# Nanobody mutations at the modelled interface with a PqqD family protein

The target was a PqqD family protein from *Mucilaginibacter*, and the binder was a nanobody; residues are numbered sequentially along each chain.

Target sequence: MTHLNLPKKVKISDNVLFQQINNECVLLDMDSEQYFGLNDVGARIWQILSEDGDTEKALLQLLAEYETDETTLRTDFVNLLTELGNEKLIVIEN

Starting nanobody sequence: QVQLQESGGGLVQAGGSLRLSCAASGGTGRIRLMGWFRQAPGKEREFVAASRLSTGSTYYADSVRGRFTISRDNAKNTVYLEMNSLKPEDTAVYYCAASTILGSYGRIERDYDFWGQGTQVTVSS

In silico complex, binder last:
Amino acid sequence: MTHLNLPKKVKISDNVLFQQINNECVLLDMDSEQYFGLNDVGARIWQILSEDGDTEKALLQLLAEYETDETTLRTDFVNLLTELGNEKLIVIEN
Amino acid sequence: QVQLQESGGGLVQAGGSLRLSCAASGGTGRIRLMGWFRQAPGKEREFVAASRLSTGSTYYADSVRGRFTISRDNAKNTVYLEMNSLKPEDTAVYYCAASTILGSYGRIERDYDFWGQGTQVTVSS
Repeated sequence: MTHLNLPKKVKISDNVLFQQINNECVLLDMDSEQYFGLNDVGARIWQILSEDGDTEKALLQLLAEYETDETTLRTDFVNLLTELGNEKLIVIEN
Repeated sequence: QVQLQESGGGLVQAGGSLRLSCAASGGTGRIRLMGWFRQAPGKEREFVAASRLSTGSTYYADSVRGRFTISRDNAKNTVYLEMNSLKPEDTAVYYCAASTILGSYGRIERDYDFWGQGTQVTVSS
């Protein structure tokens, strides 16, 4: 049985700006002055979570928007959340 | 800045095995994903396999699933592609690629910002 470690809720960290430049999406952490690149799906995930940090609701919305299987999308979503958390761009709330 | 160097390519008989290596240098702390693509003569470059460094997740193209295994030596910033049960259809130039993009899905070329020069794999029948 696959165990997925999806947190229940996340919060976008203060002072992180989202920018879209020439079809490239970046986050700017104004505290560290670091830029972080996102692809199109990652940018969409950021936008969804910025409005509502409930991860199960976000996953359901993404499944409705993208033609991919749930296992693949869940894995990719968890990967992004892990990397965002490691960079302190989000706060994991369980 | 990130530099990738492939090795391990060559000529092998159908049914045989080969192991490719890719060593990363320069700025390697920002690498989130390393993977392999291949390009056969007259065809577009296609995804083969990738490994996410943050979570250990692995991805495979359907054509190689069960025959190829991607792995990593964390201490050496090196990724490997173990290729078993090789077929003539696996003949291609194999490219190592790396991504610094957060949460990239790793199955498309656009998600990779650094590329090696490629190594030839030829599978004779």

No binding was measured at any point; all structures, contacts and effects described here were computed by a prediction model.

## CDR3 at target Leu38

Step 1 tested I101S + Y105K + R107E, all in CDR3, against the starting design, which served as the first reference. There, Ile101 packed on target Leu38, Tyr105 lay against target Asp76, and Arg107 had no steady contact with the target. The combination was predicted to be strongly deleterious, so the reference stayed unchanged, and the model gave no reliable placement for the new side chains. Exchanging apolar Ile101 for small, polar serine probably weakened the contact with Leu38, but the three mutations cannot be separated.

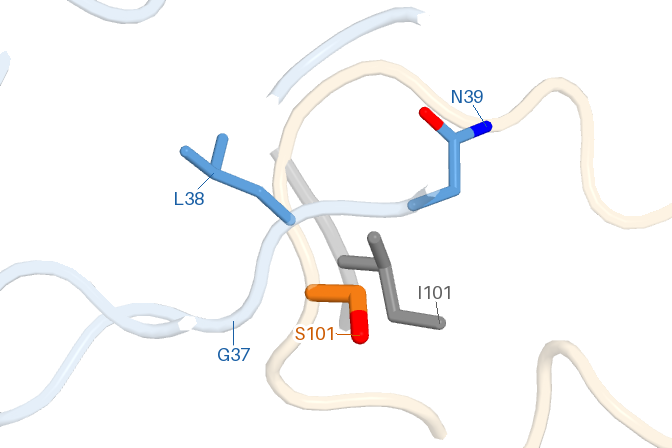
Close-up of I101S with target residues Gly37, Leu38 and Asn39; the old side chain is gray, the new one orange and the target's residues blue. Here and below, any dashes link polar atoms that lie close in one sampled model; only those that persist from model to model count as bonds in the text.

Step 2 combined I101E + L102Y. In the reference, Leu102 packed on target Phe36, Leu38 and Glu83, and its backbone hydrogen-bonded to the backbone of target Gly37. Ile101 again sat on Leu38. The pair was predicted to impair binding, and the reference was retained. No dependable contacts could be read for either new residue. A charged glutamate is a poor match for apolar Leu38, which may account for part of the loss.

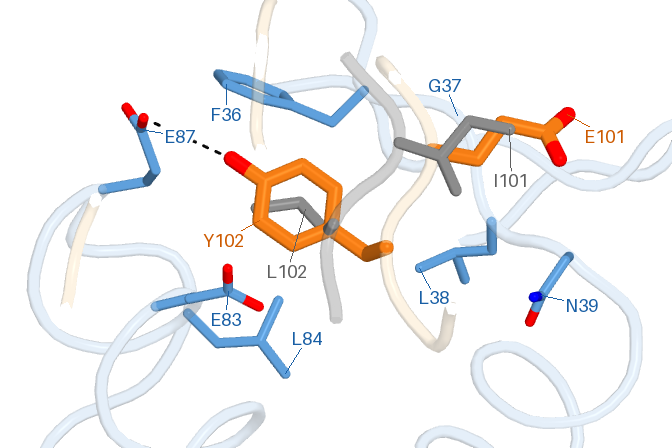
Close-up of L102Y and I101E with target residues including Phe36, Leu38, Glu83 and Glu87.

## CDR2 at target Asn79, with CDR3 alongside

Step 3 introduced T55V + S57L in CDR2 and G103R in CDR3. Thr55 had hydrogen-bonded to target Asn79 and packed on Asn79 and Thr82, while Ser57 only grazed Asn79. The backbone of Gly103 had hydrogen-bonded to target Glu83. The combination fell far behind in the prediction, leaving the reference in place, and its interface was not modelled with confidence. Valine lacks the hydroxyl of threonine, so loss of the polar link to Asn79 is a plausible contributor.

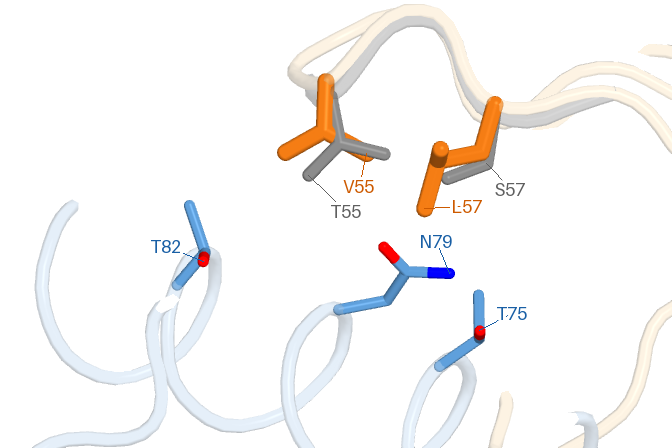
Close-up of T55V and S57L, laid onto the earlier design's pose, with target residues Thr75, Asn79 and Thr82.

Step 4 changed one residue, L102M. The reference leucine made the contacts with Phe36, Leu38, Glu83 and Gly37 described above. The predicted effect was neutral, and the leucine was kept. Met102 was modelled against target Phe36, Glu83, Leu84 and Leu89, no longer touching Leu38 but preserving the backbone hydrogen bond with Gly37. Both side chains are apolar and similar in size, which probably explains the tolerance.

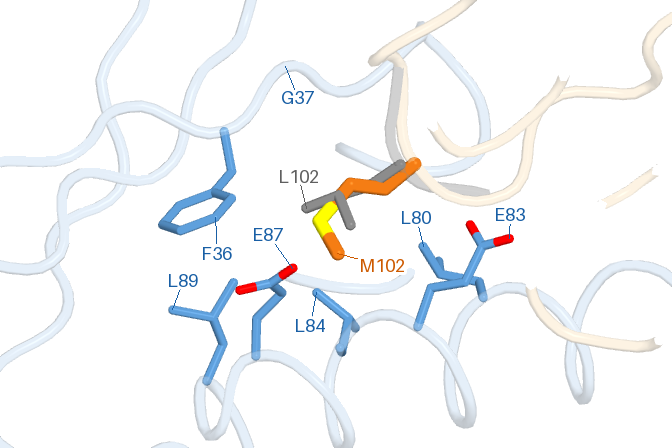
Close-up of L102M with target residues including Phe36, Gly37, Glu83, Leu84 and Leu89.

Step 5 joined T55P + S57H in CDR2 to D111N in CDR3. The reference Thr55 held its hydrogen bond to target Asn79, Ser57 made only slight contact there, and Asp111 hydrogen-bonded to target Asn39. In silico, the triple mutant underperformed by a wide margin and was not carried forward. Its contacts could not be assigned reliably. Proline, like valine, has no side-chain hydroxyl to replace the one lost from Thr55, although the other two mutations may also have contributed.

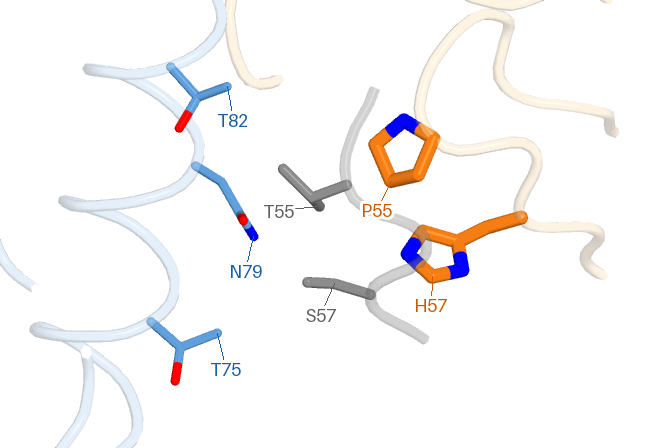
Close-up of T55P and S57H with target residues Thr75, Asn79 and Thr82.

## CDR3 positions 101 and 102

Step 6 returned to position 102 with L102Q alone, replacing the leucine that packed on target Phe36, Leu38 and Glu83. The mutation was predicted to be strongly deleterious, and the reference did not change. The model offered no trustworthy pose for Gln102. Because nothing else was altered, the effect belongs to this substitution; the likely reason is the cost of placing a polar amide where leucine had met apolar residues.

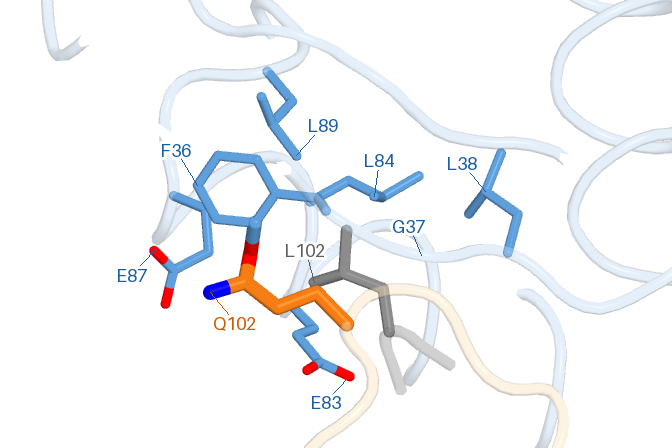
Close-up of L102Q with target residues including Phe36, Leu38, Glu83 and Leu84.

Step 7 placed an acid at the same position, L102E, again as a single mutation and against the same leucine contacts. The predicted effect was large and negative, so leucine remained in the reference. As with glutamine, the new contacts were too uncertain to describe. Glutamate is also poorly suited to an apolar surface, and its negative charge would probably be unwelcome near target Glu83.

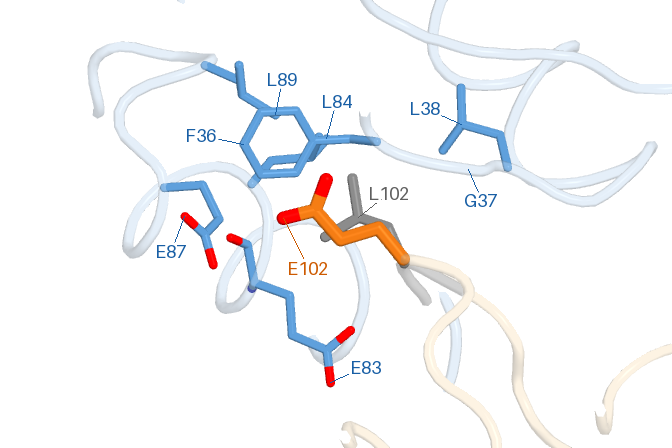
Close-up of L102E, laid onto the earlier design's pose, with target residues including Phe36, Leu38, Glu83 and Glu87.

Step 8 tested I101M + R110G. Ile101 packed on target Leu38, and Arg110 made only marginal contact with target Asp40. The pair came out behind in the prediction and was set aside. Met101 was modelled against target Gly37 instead of Leu38, and Gly110 had no steady contact. Losing the apolar contact with Leu38 may have mattered, but the removal of Arg110 leaves the cause open.

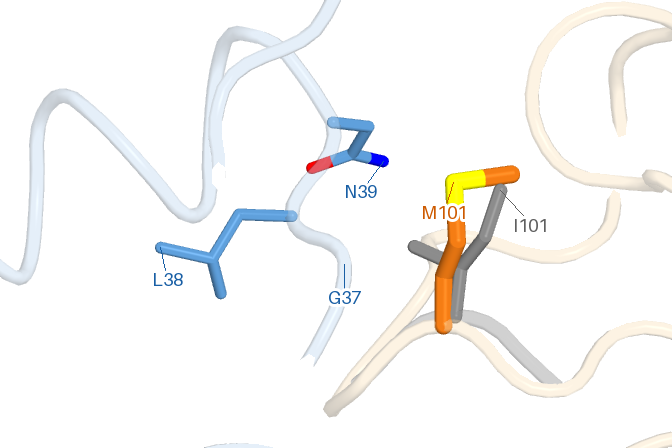
Close-up of I101M with target residues Gly37, Leu38 and Asn39.

## CDR1 and CDR2 at target Glu83 and Glu87, with CDR3

Step 9 spanned all three loops with R32Y in CDR1, S57G in CDR2 and Y105F in CDR3. Arg32 had packed on target Glu83 and formed a salt bridge with target Glu87; Ser57 barely met Asn79, and Tyr105 packed on Asp76. The combination was predicted to be beneficial and became the new reference. Tyr32 still packed on Glu83 and now hydrogen-bonded to Glu87, while Phe105 reached target Val41 as well as Asp76. Gly57 made no steady contact, and the Gly103 backbone bond to Glu83 disappeared. Tyrosine could plausibly replace arginine here because it is both aromatic and able to hydrogen-bond, though its share of the gain is unknown.

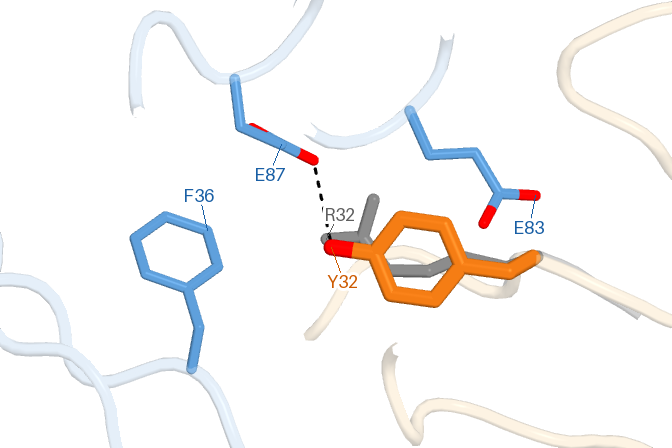
Close-up of R32Y with target residues Phe36, Glu83 and Glu87.

Step 10 combined S99D + I101A + S104I in CDR3. In the new reference, Ser99 had no steady target contact, Ile101 packed on target Leu38 and Asn39, and Ser104 scarcely met Asn39. The combination was predicted to impair binding, and the reference was kept. Ile104 gained packing on target Val41, Ile45, Asp76 and Leu80, but Ala101 retained only Leu38 and Phe105 lost Asp76. The smaller alanine probably gave up useful contact, although S99D could also have contributed.

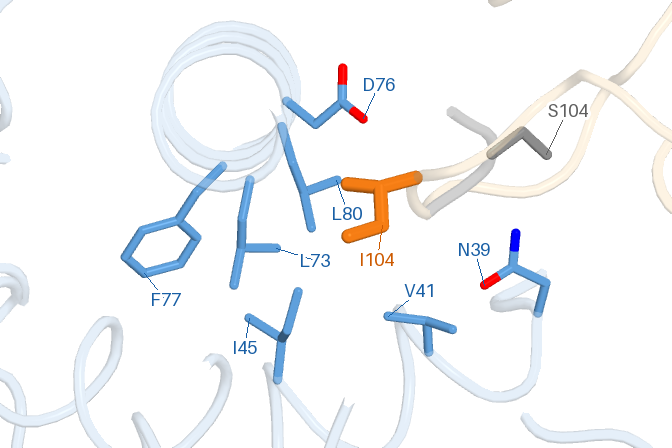
Close-up of S104I with target residues including Val41, Ile45, Asp76 and Leu80.

Step 11 was a single CDR2 mutation, S54I. Ser54 had hydrogen-bonded to target Glu83 and packed against it. The isoleucine outperformed the reference in silico and replaced it. Ile54 packed on Glu83 and also on target Asn86, without the hydrogen bond. Its larger side chain may compensate through broader contact, but two polar partners do not fully explain the preference.

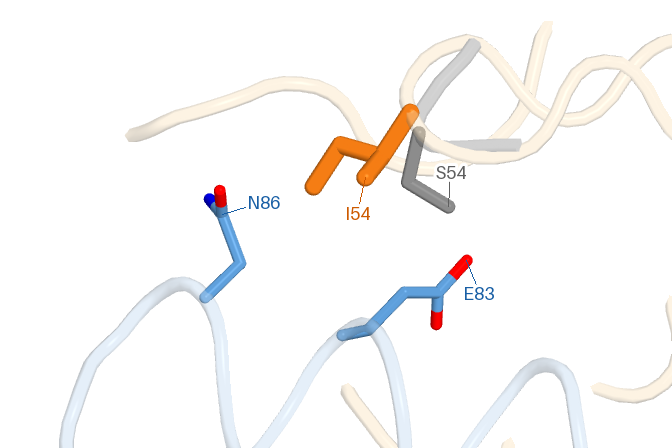
Close-up of S54I with target residues Glu83 and Asn86.

Step 12 altered CDR3 with I101R + L102Y + F105W. By this stage Ile101 packed on target Leu38 and Asn39, Leu102 on Phe36, Leu38, Leu80 and Leu84, and Phe105 on Val41, Leu73 and Asp76. The predicted effect was negative, and the reference stood. Arg101 added contact with Gly37, Tyr102 hydrogen-bonded to Glu87, and Trp105 kept the phenylalanine's contacts. However, Tyr32 lost its contacts with Glu83 and Glu87, and Arg30 no longer packed on Glu87. These losses in CDR1 probably offset the new CDR3 contacts.

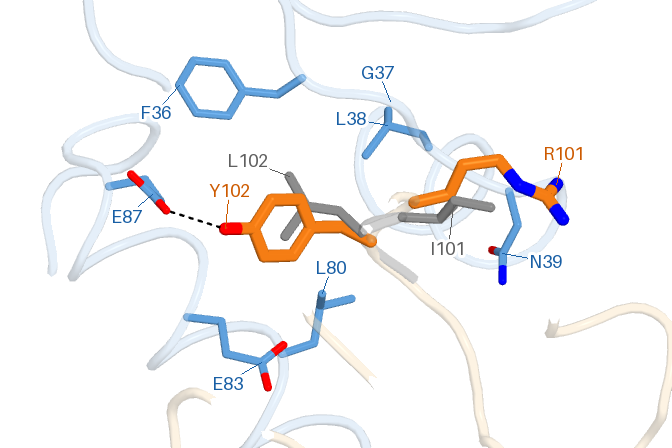
Close-up of L102Y and I101R with target residues including Phe36, Leu38, Glu83 and Glu87.

## Charged and apolar positions across the loops

Step 13 paired L102Q + F105K. Leu102 and Phe105 held the same apolar contacts as in the previous step. The pair was predicted to be strongly deleterious, leaving the reference as it was, and neither new side chain was placed with confidence. Putting polar or charged groups among target leucines and Val41 is a likely cost; L102Q had already been unfavorable alone, while the contribution of F105K remains unresolved.

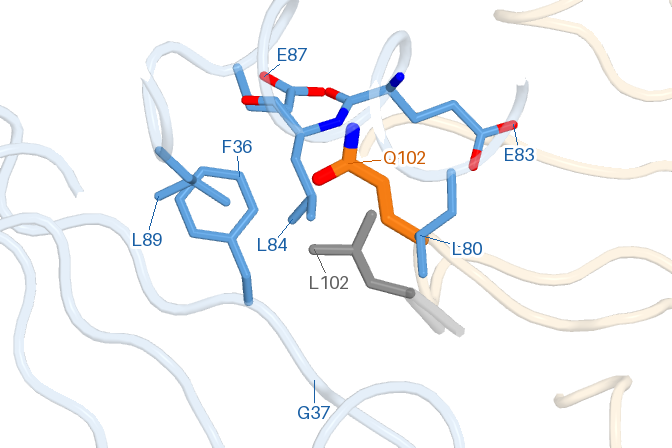
Close-up of L102Q, laid onto the earlier design's pose, with target residues including Phe36, Leu80, Glu83 and Leu84.

Step 14 brought together R30L in CDR1, R52K in CDR2 and S104D in CDR3. Arg30 packed on target Glu87 and formed a salt bridge with it; Arg52 packed on Asn79 and formed a salt bridge with Glu83; Ser104 made little contact with Asn39. The combination came out far behind in the prediction and was not adopted. Its contacts could not be determined. R30L removes a positive charge facing Glu87, a plausible cost, whereas R52K preserves the charge.

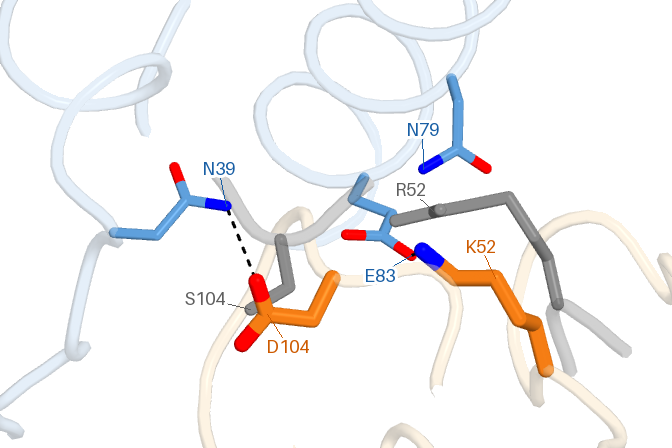
Close-up of R52K and S104D with target residues Asn39, Asn79 and Glu83.

Step 15 combined G57S in CDR2 with S104I + G106N in CDR3. Gly57 and Gly106 had no steady contacts with the target, and Ser104 only brushed Asn39. The combination was predicted to improve binding and became the reference. Ser57 hydrogen-bonded to target Asn79. Ile104 packed on Val41, Ile45, Asp76 and Leu80, and its backbone hydrogen-bonded to Asn39; Asn106 touched Asn39 only lightly. Some contacts of Arg30, Leu102 and Gly103 were lost. Added apolar contact from Ile104 is a reasonable partial explanation, but the mutations were not tested separately.

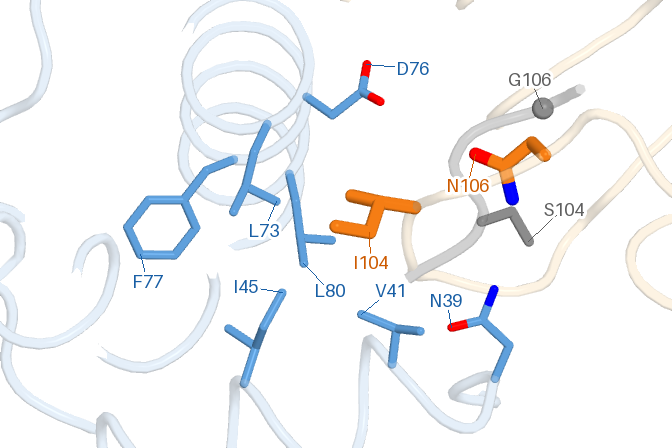
Close-up of S104I and G106N with target residues including Asn39, Val41, Ile45 and Leu80.

Step 16 tested F105G + I108G in CDR3. Phe105 packed on target Val41, Tyr66, Thr68 and Leu73, while Ile108 had no steady contact. The pair came out ahead in the prediction and was carried forward. Neither glycine contacted the target steadily. Arg30 regained packing on Glu87 and Ile101 gained Gly37, while Ile104 lost Leu80. These modest shifts do not clearly explain why removing the aromatic side chain was favored.

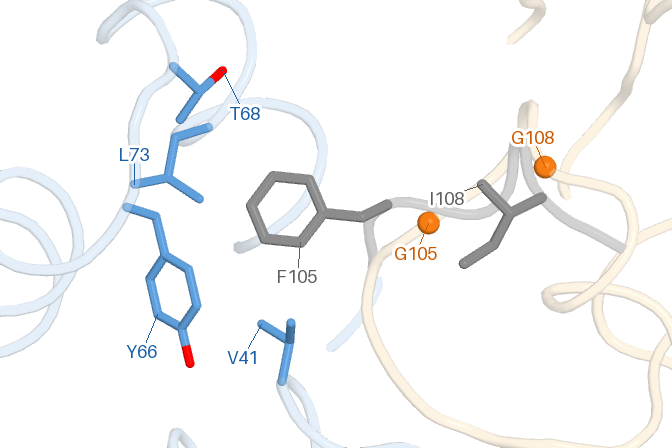
Close-up of F105G and I108G with target residues Val41, Tyr66, Thr68 and Leu73.

Step 17 combined Y32N in CDR1, I54N in CDR2 and G103Y in CDR3. Tyr32 packed on target Glu83 and Glu87 and hydrogen-bonded to Glu87; Ile54 packed on Glu83 and Asn86; Gly103 only skimmed Asn39, Gly42 and Leu80. The predicted effect was strongly negative, so the reference was retained, with no reliable pose for the variant. Asparagine is smaller than tyrosine or isoleucine and probably could not maintain their packing, although G103Y may also have interfered.

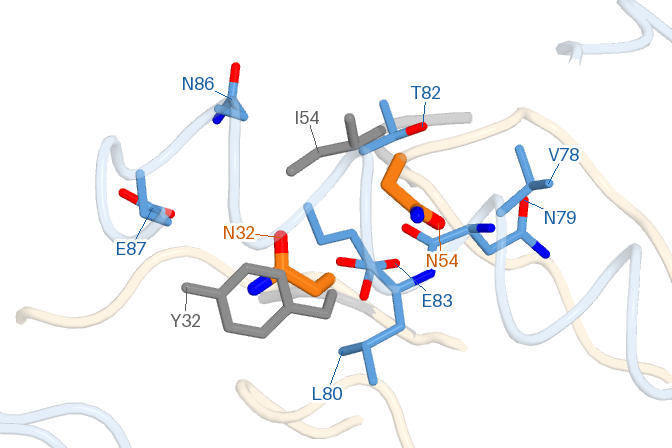
Close-up of I54N and Y32N, laid onto the earlier design's pose, with target residues including Glu83, Asn86 and Glu87.

## Overall best design

The design adopted in step 16 was the overall best and was predicted to be far better than the start. It carried R32Y + S54I + S104I + Y105G + G106N + I108G, with the original Ser57 restored.

Final nanobody sequence: QVQLQESGGGLVQAGGSLRLSCAASGGTGRIYLMGWFRQAPGKEREFVAASRLITGSTYYADSVRGRFTISRDNAKNTVYLEMNSLKPEDTAVYYCAASTILGIGNRGERDYDFWGQGTQVTVSS

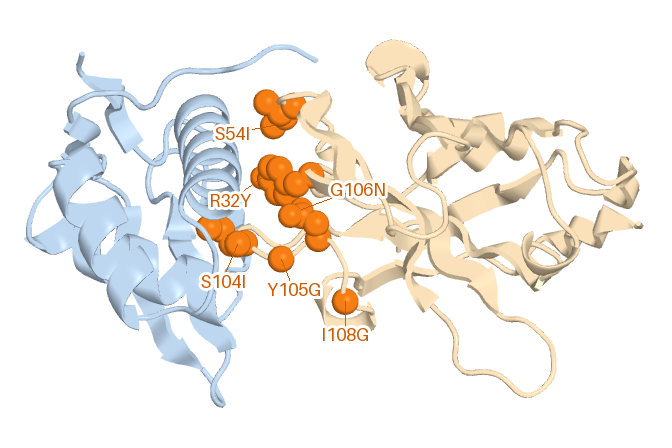
The whole final complex, with the target pale blue, the binder pale orange and the side chains that differ from the start shown as orange spheres.

## What this target wants from a binder

The predictions favored an apolar CDR3 residue at binder position 102, facing target Phe36 and Leu80. Leucine and methionine were equivalent there, while glutamine and glutamate were strongly disfavored even alone; tyrosine appeared only in unfavorable combinations. Isoleucine at 101 was also favored, since every combination replacing it fell behind, though none isolated its role. Isoleucine at 104 suited target Val41 and Ile45 in the best design, but it also appeared in an unfavorable combination, so its benefit depended on context or on its companions.

Near the acidic residues Glu83 and Glu87, the predictions favored Tyr32 together with Arg30 and Arg52, and Ile54 had support from a single mutation. Around target Asn79, small hydroxyl residues at 55 and 57 fit the modelled contacts, although Gly57 was tolerated in one favorable combination. At 105, bulk was not required: glycine replaced phenylalanine in a favored pair, while both combinations with lysine were strongly disfavored. The clearest warning was against polar or acidic side chains at 102; the cautions about larger residues at 103 and the loss of Arg30 remain tentative because those mutations were tested only in groups.